Designing a Helical Minibinder for a Streptomyces STAS Domain

The site on this STAS domain-containing protein from Streptomyces poses a problem of mixed chemistry. Leucines, a proline and aromatic rings offer a nonpolar surface to bury, but arginines and an aspartate lie alongside, and burying a charge without a partner is costly. The binder is a helical protein of 76 residues. All structures and binding effects described here come from computation, and none has been measured.

Target sequence: MLLVVRGHADQAAMDVLSDVIWQHTAGYRPTVLVDLRDVESIDRRALDPLLHAALRLYTSGGNIGLIAPSEPVRDVVARTGTAPLLPAYDDADCALKDLAERSPAHRR

Starting binder sequence: SELKKILDALVEKAKHMTEEEKIEALHLPQILFQYFSDLYKELQAADKSEQVEADLAEVQQYLDELQDAMEAIINS

In silico complex, binder last:
Amino acid sequence: MLLVVRGHADQAAMDVLSDVIWQHTAGYRPTVLVDLRDVESIDRRALDPLLHAALRLYTSGGNIGLIAPSEPVRDVVARTGTAPLLPAYDDADCALKDLAERSPAHRR
Amino acid sequence: SELKKILDALVEKAKHMTEEEKIEALHLPQILFQYFSDLYKELQAADKSEQVEADLAEVQQYLDELQDAMEAIINS
Repeated sequence: MLLVVRGHADQAAMDVLSDVIWQHTAGYRPTVLVDLRDVESIDRRALDPLLHAALRLYTSGGNIGLIAPSEPVRDVVARTGTAPLLPAYDDADCALKDLAERSPAHRR
Repeated sequence: SELKKILDALVEKAKHMTEEEKIEALHLPQILFQYFSDLYKELQAADKSEQVEADLAEVQQYLDELQDAMEAIINS
């Protein structure tokens, strides 16, 4: 699943994104990629819904990754220490390769 | 809360985890605990308002839920 966010990312916008993730993760161990290259500004609490979704995905054996996060997004993730829940990649191919190796099914 | 539902699911799964799996499972809520702890401090430093007081209460609830879940995983 690939989702794209542009412009200003506030908590309400990311709540909508989180709801879309909930609706589309009925599959077994879904991989969710969020492209954030065109995010021009981000509120600190915009991470709240994304982190909730990340924890849910990891608990159910799924994965989430950020694609090409812009400087404002990289800043907030770094200063909040949340990178381990929100791994970042330059592109989707790198993300899919790395996230497949982290999957519990792959390790077994 | 939505977070509580997620945490309850994690705690239930932890009952069937090895000790190594529990250690890894604890890492994720610890990151969230630090995230909301830092947010709590930011909100305490903000000018008081009804919104700030509501946010403080919400974040305190998340911190309590995270701590309870981590303790439950450790003790499972």

At the start, the binder's first helix lies along target residues Trp22, His52, Leu55, Arg56 and Thr59. Its second helix covers the nonpolar patch around target Leu51, Pro84 and Leu85, and places Tyr35 beside target Asp48. Binder Glu42 forms a salt bridge with target Arg44, while Asp55 and Glu58 of the third helix pair with target Arg45. Each trial alters the best design so far and is compared with it.

Trial 1 makes the change p.His16Asn, and computed binding stays about level. Neither side chain at this first-helix position holds a steady contact with the target, so the starting design is kept.

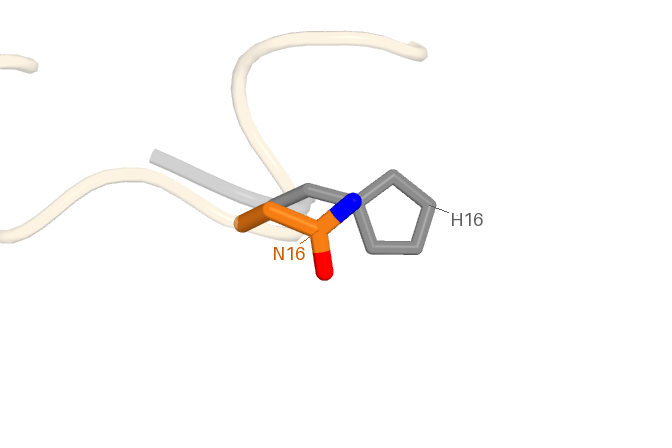
The change p.His16Asn, with no target residue near enough to draw; close-ups show old side chains in gray, new ones in orange and target residues in blue. Here and below, any dashes link polar atoms that lie close in one sampled model; the description keeps to bonds found in a majority of the models.

Trial 2 combines p.Lys5Gln, p.His16Asn and p.His27Tyr, giving a better predicted binder. In the second helix, Tyr27 meets target Pro84, where histidine had no steady contact. Gln5 only grazes target Trp22, and Asn16 remains free. Aromatic rings sit well against proline, making Tyr27 a plausible contributor, though its effect is not isolated. All three changes are carried forward.

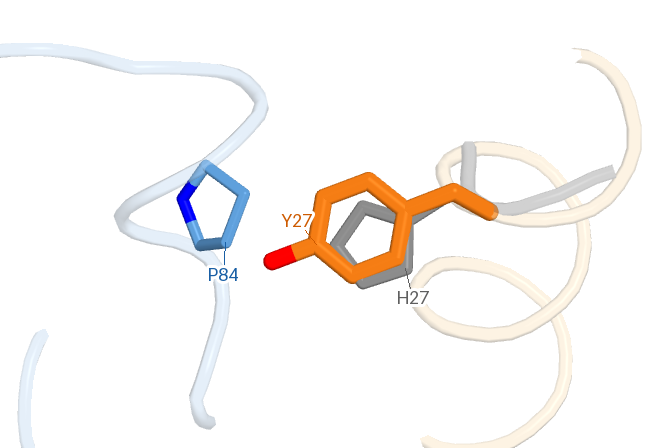
The change p.His27Tyr beside target Pro84.

With p.Ile31Met in trial 3, computed binding goes down sharply. Both residues touch target Pro84 and Leu85 from the second helix, although binder Leu28 now loses Pro84. The contacts hardly explain so large a loss; perhaps the branched, less flexible isoleucine fits this surface more snugly.

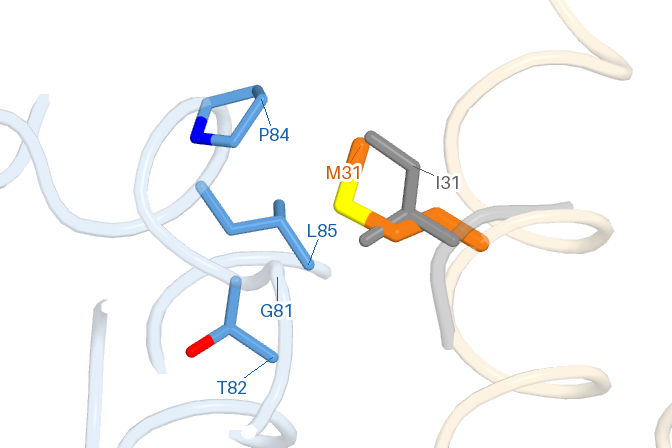
The change p.Ile31Met with target Gly81, Thr82, Pro84 and Leu85.

Trial 4 introduces p.Leu28His, and the predicted effect is neutral. Histidine at this second-helix position keeps leucine's contacts with target Tyr58 and Leu85 and trades Pro84 for Leu55. The exchange appears even, and Leu28 stays.

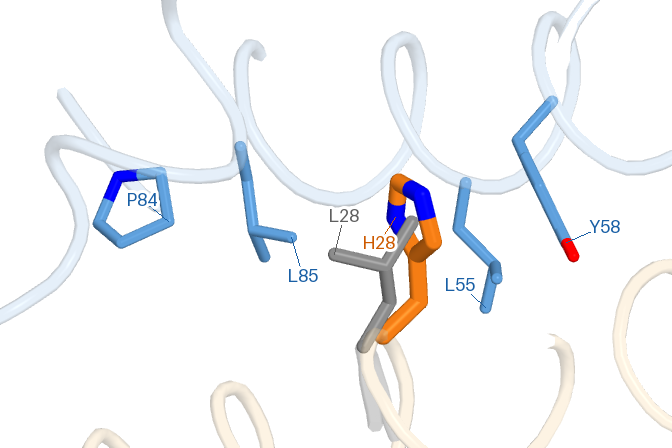
The change p.Leu28His with target Leu55, Tyr58, Pro84 and Leu85.

In trial 5, p.Leu3Trp leaves predicted binding about where it was. Near the start of the first helix, leucine touches target His52, and the larger indole also reaches Leu51 and Leu55. Elsewhere, contacts are both gained and lost, so the wider reach may simply be offset. The change is not kept.

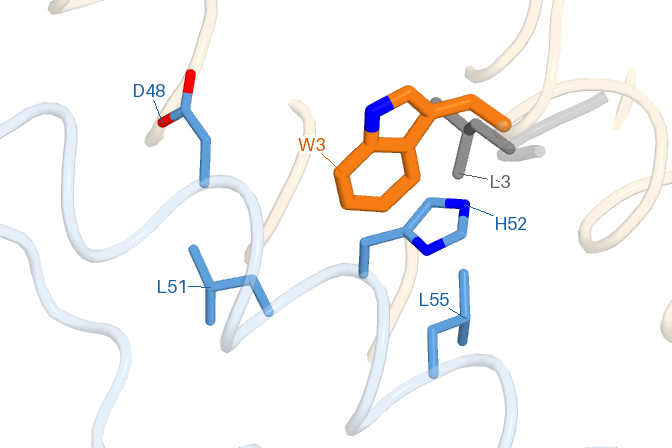
The change p.Leu3Trp with target Asp48, Leu51, His52 and Leu55.

Trial 6, p.Leu28Lys, also makes little difference to computed binding. Lysine gives up target Pro84 but still lies against Tyr58 and Leu85. Its methylene groups can probably stand in for leucine while the charged tip stays in water. The best design so far is unchanged.

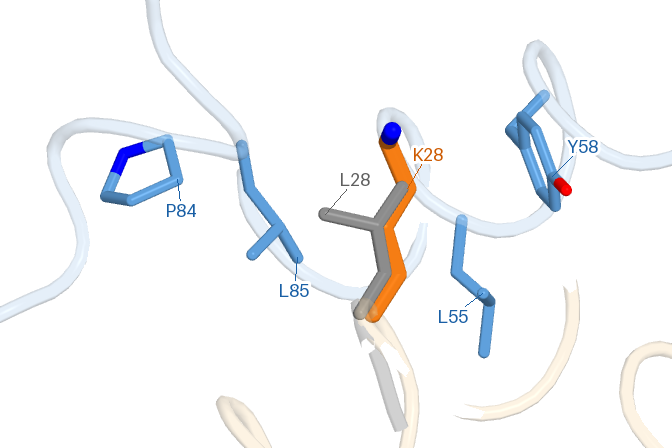
The change p.Leu28Lys with target Leu55, Tyr58, Pro84 and Leu85.

Trial 7 makes p.Glu42Arg, and the result is a far poorer predicted binder. The salt bridge from the second helix to target Arg44 disappears, Arg42 finds no steady partner, and the binder adopts a different pose. Repulsion between like charges is possible, but losing the attraction might be enough.

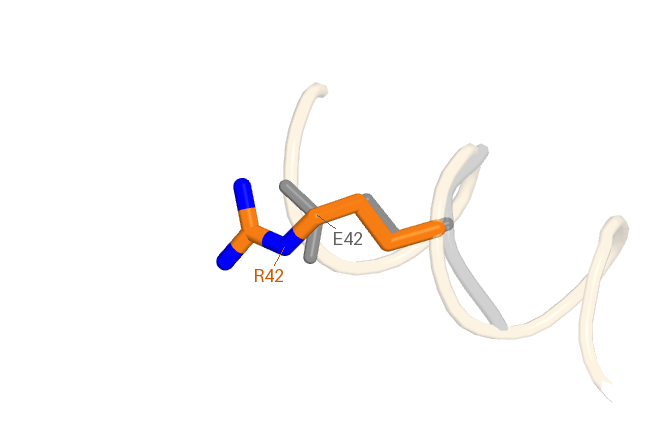
The change p.Glu42Arg, with the old binder laid onto the new pose and no target residue near enough to draw.

Trial 8 makes p.Glu42Gln, which brings a large predicted loss as well. Glutamine has nearly the shape of glutamate but no charge; it makes no steady target contact, and again the pose changes. Together, the two variants suggest that the negative charge facing target Arg44 helps hold the binder in place. Glu42 is retained.

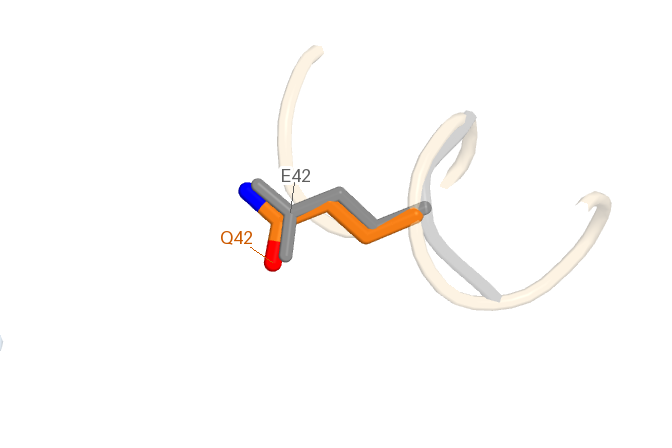
The change p.Glu42Gln, with the old binder laid onto the new pose and no target residue near enough to draw.

After p.Ile6Met in trial 9, the design is expected to be a much weaker binder. This first-helix residue keeps target Leu55 and Arg56 but exchanges Trp22 for His52. Binder Glu2 also loses Trp22, and Leu28 and Phe36 lose their contacts with target Pro84 and His52, respectively. The compact isoleucine may seat the helix better, and it stays.

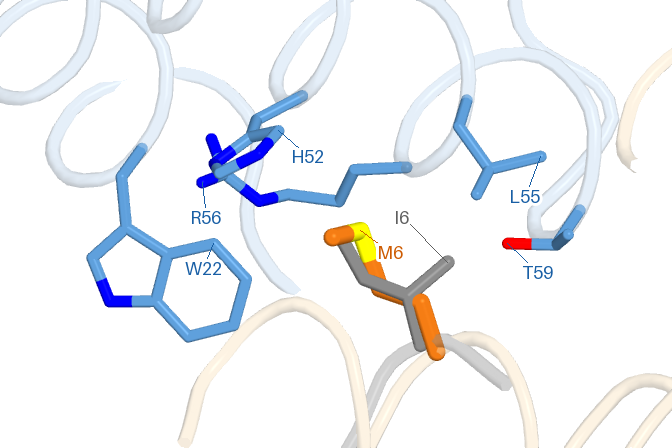
The change p.Ile6Met with target Trp22, His52, Leu55, Arg56 and Thr59.

Trial 10 introduces p.Leu28Phe, with no clear predicted gain or loss. The ring leaves target Pro84, reaches Ala54 and Leu55, and keeps Tyr58 and Leu85. Histidine, lysine and phenylalanine all preserve those last two contacts, which may explain why this position is so tolerant. Leucine remains.

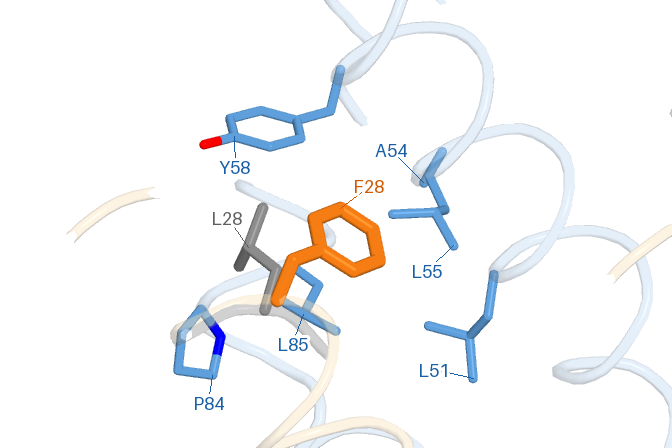
The change p.Leu28Phe with target Leu51, Ala54, Leu55, Tyr58, Pro84 and Leu85.

With p.Leu32Met in trial 11, computed binding goes up. In the middle of the second helix, leucine touches target Leu51 and Leu85; methionine keeps both and adds His52 and Leu55. A longer, flexible nonpolar chain seems suited to spanning this part of the patch. This becomes the best design so far.

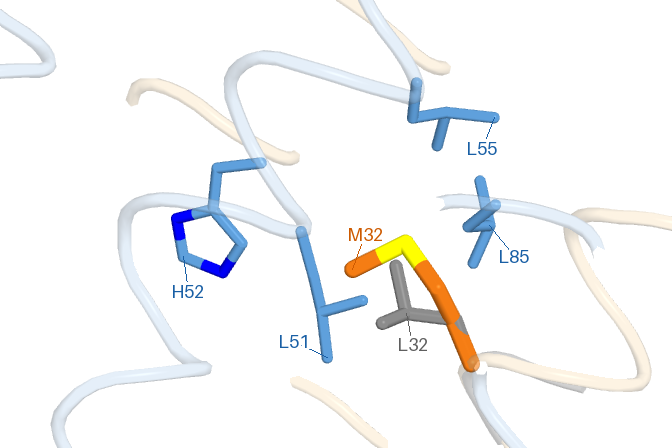
The change p.Leu32Met with target Leu51, His52, Leu55 and Leu85.

Trial 12 combines p.Glu2Arg, p.Leu28Lys and p.Ile31Tyr, and the predicted effect is negative. Arg2 stays against target Trp22 and adds a salt bridge to Asp19. Lys28 loses target Pro84, Tyr31 keeps Pro84 and Leu85, and binder Met32 loses Leu85. Since Lys28 alone was neutral earlier, a poor fit of the bulky Tyr31 is a reasonable suspicion, but Arg2 cannot be cleared. None is kept.

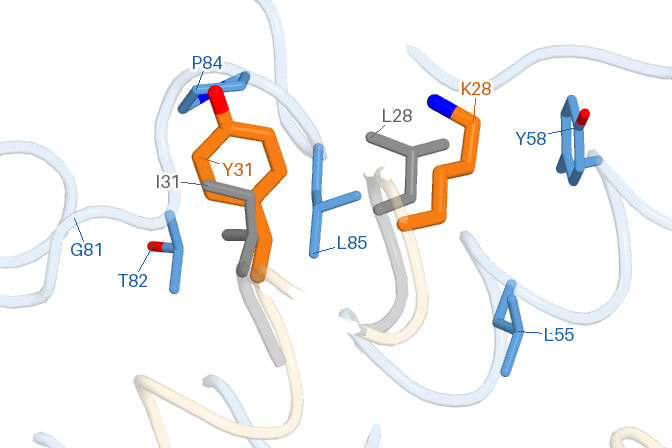
The changes p.Leu28Lys and p.Ile31Tyr with target Leu55, Tyr58, Gly81, Thr82, Pro84 and Leu85.

In trial 13, p.Pro29Leu gives a design expected to be a stronger binder. Proline only brushes target Leu55, whereas leucine rests against it. Target Tyr58 also gains contacts with binder Leu10 and Ala25 and a hydrogen bond with Glu24, although Met32 loses target Leu85 and Phe36 loses Asp48. Besides adding nonpolar surface, leucine restores a backbone NH, which may let the second helix settle more favorably. The change is carried forward.

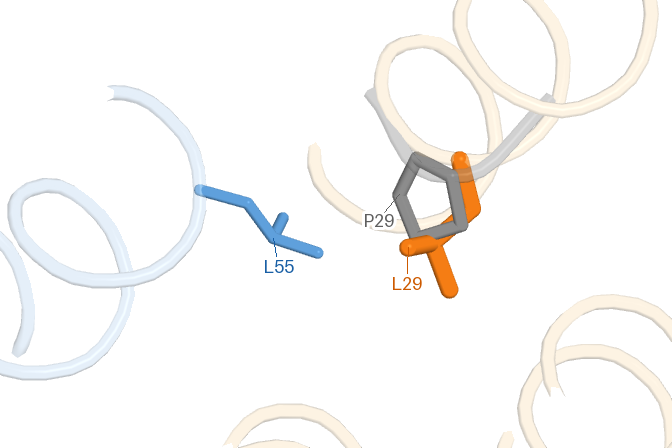
The change p.Pro29Leu beside target Leu55.

Trial 14 makes p.Glu21Ser, and computed binding scarcely moves. Early in the second helix, glutamate only skims target Tyr58, Pro104 and His106, and serine skims Tyr58 alone. Such glancing contacts probably contribute little, and Glu21 stays.

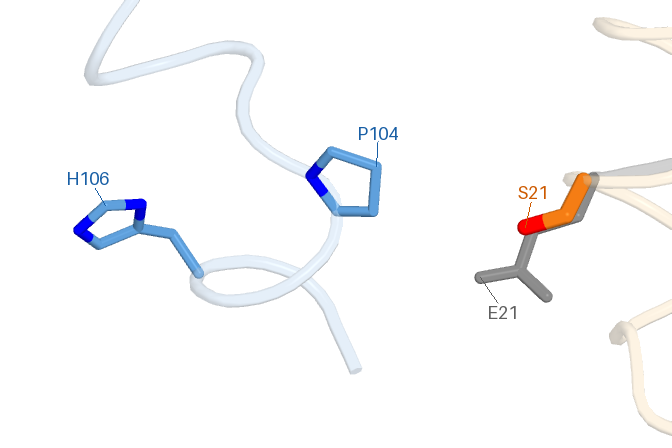
The change p.Glu21Ser with target Pro104 and His106.

Trial 15 brings together p.Tyr27Val, p.Leu28Ile and p.Leu39Tyr, yielding a poorer predicted binder. Neither Val27 nor Ile28 reaches target Pro84, which both former residues touched, while Tyr39 lies against target Arg44 and Arg45 as leucine did. Uncovering Pro84 may be the cost, although no single change can be blamed. The set is dropped.

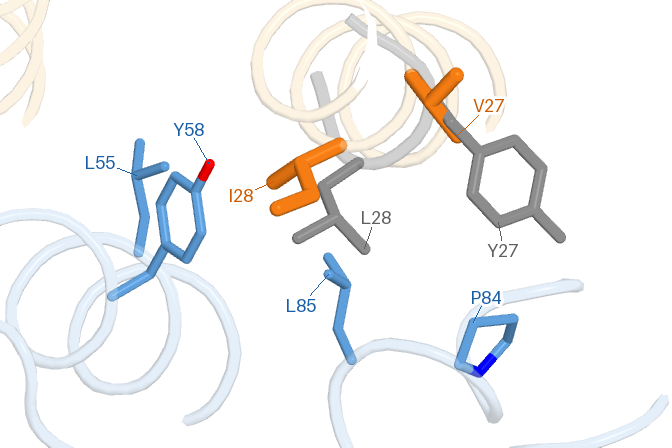
The changes p.Leu28Ile and p.Tyr27Val with target Leu55, Tyr58, Pro84 and Leu85.

With p.Lys13Arg, p.Leu28Val and p.Tyr35Phe in trial 16, computed binding goes down steeply. Arg13 keeps the hydrogen bond to the backbone of target Thr59 but no longer nestles against that residue. Val28 loses target Pro84, and the contacts recently gained at Tyr58 vanish. Phe35 keeps most of tyrosine's nonpolar contacts but loses its hydrogen bonds to target Asp48 and the Arg44 backbone. The missing hydroxyl is a likely contributor, though it is not tested alone. These changes are discarded.

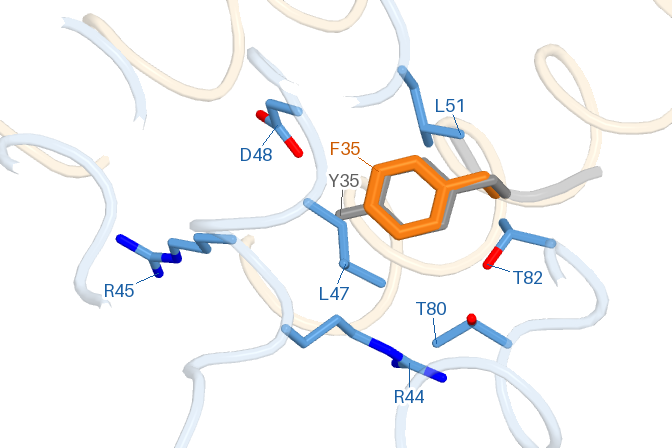
The change p.Tyr35Phe with target Arg44, Arg45, Leu47, Asp48, Leu51, Thr80 and Thr82.

Trial 17 makes p.Ile31Met, now alongside Leu29 and Met32, and the result is a predicted loss. Methionine keeps target Pro84 and Leu85 but trades Thr82 for Gly81, while binder Met32 shifts from target His52 to Leu85. A loss in both backgrounds supports the inference that isoleucine's shape matters here.

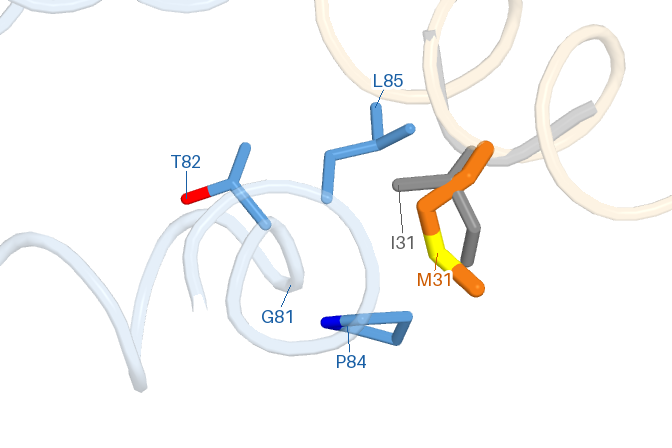
The change p.Ile31Met with target Gly81, Thr82, Pro84 and Leu85.

The best design overall is that of trial 13, carrying p.Lys5Gln, p.His16Asn, p.His27Tyr, p.Pro29Leu and p.Leu32Met. It is a far better predicted binder than the start, and its interface is modelled with confidence.

Final binder sequence: SELKQILDALVEKAKNMTEEEKIEALYLLQIMFQYFSDLYKELQAADKSEQVEADLAEVQQYLDELQDAMEAIINS

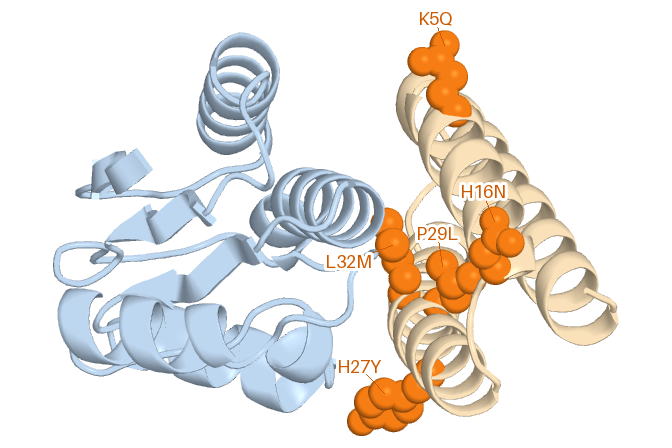
The final complex, with the target in pale blue, the binder in pale orange and side chains that differ from the start as orange spheres.

For this target, the predictions favor a second helix with closely fitted nonpolar side chains: Leu29 on target Leu55, flexible Met32 across Leu51, His52 and Leu55, and branched Ile31 against Thr82, Pro84 and Leu85. In the first helix they favor Ile6 beside target Leu55 and Arg56. Tyr27 over target Pro84 and Tyr35 with its hydrogen bond to Asp48 also appear worth keeping, though that evidence comes from combined changes.

At the charged edge, the predictions favor a negative charge at binder position 42, facing target Arg44; binder Asp55 and Glu58 pair with target Arg45 but are untested. Binder positions 3, 16, 21 and 28 tolerate the single changes tried, with no predicted benefit from extra bulk at 3 or 28. The changes to avoid are removing or reversing the charge of Glu42 and replacing Ile6 or Ile31 with methionine.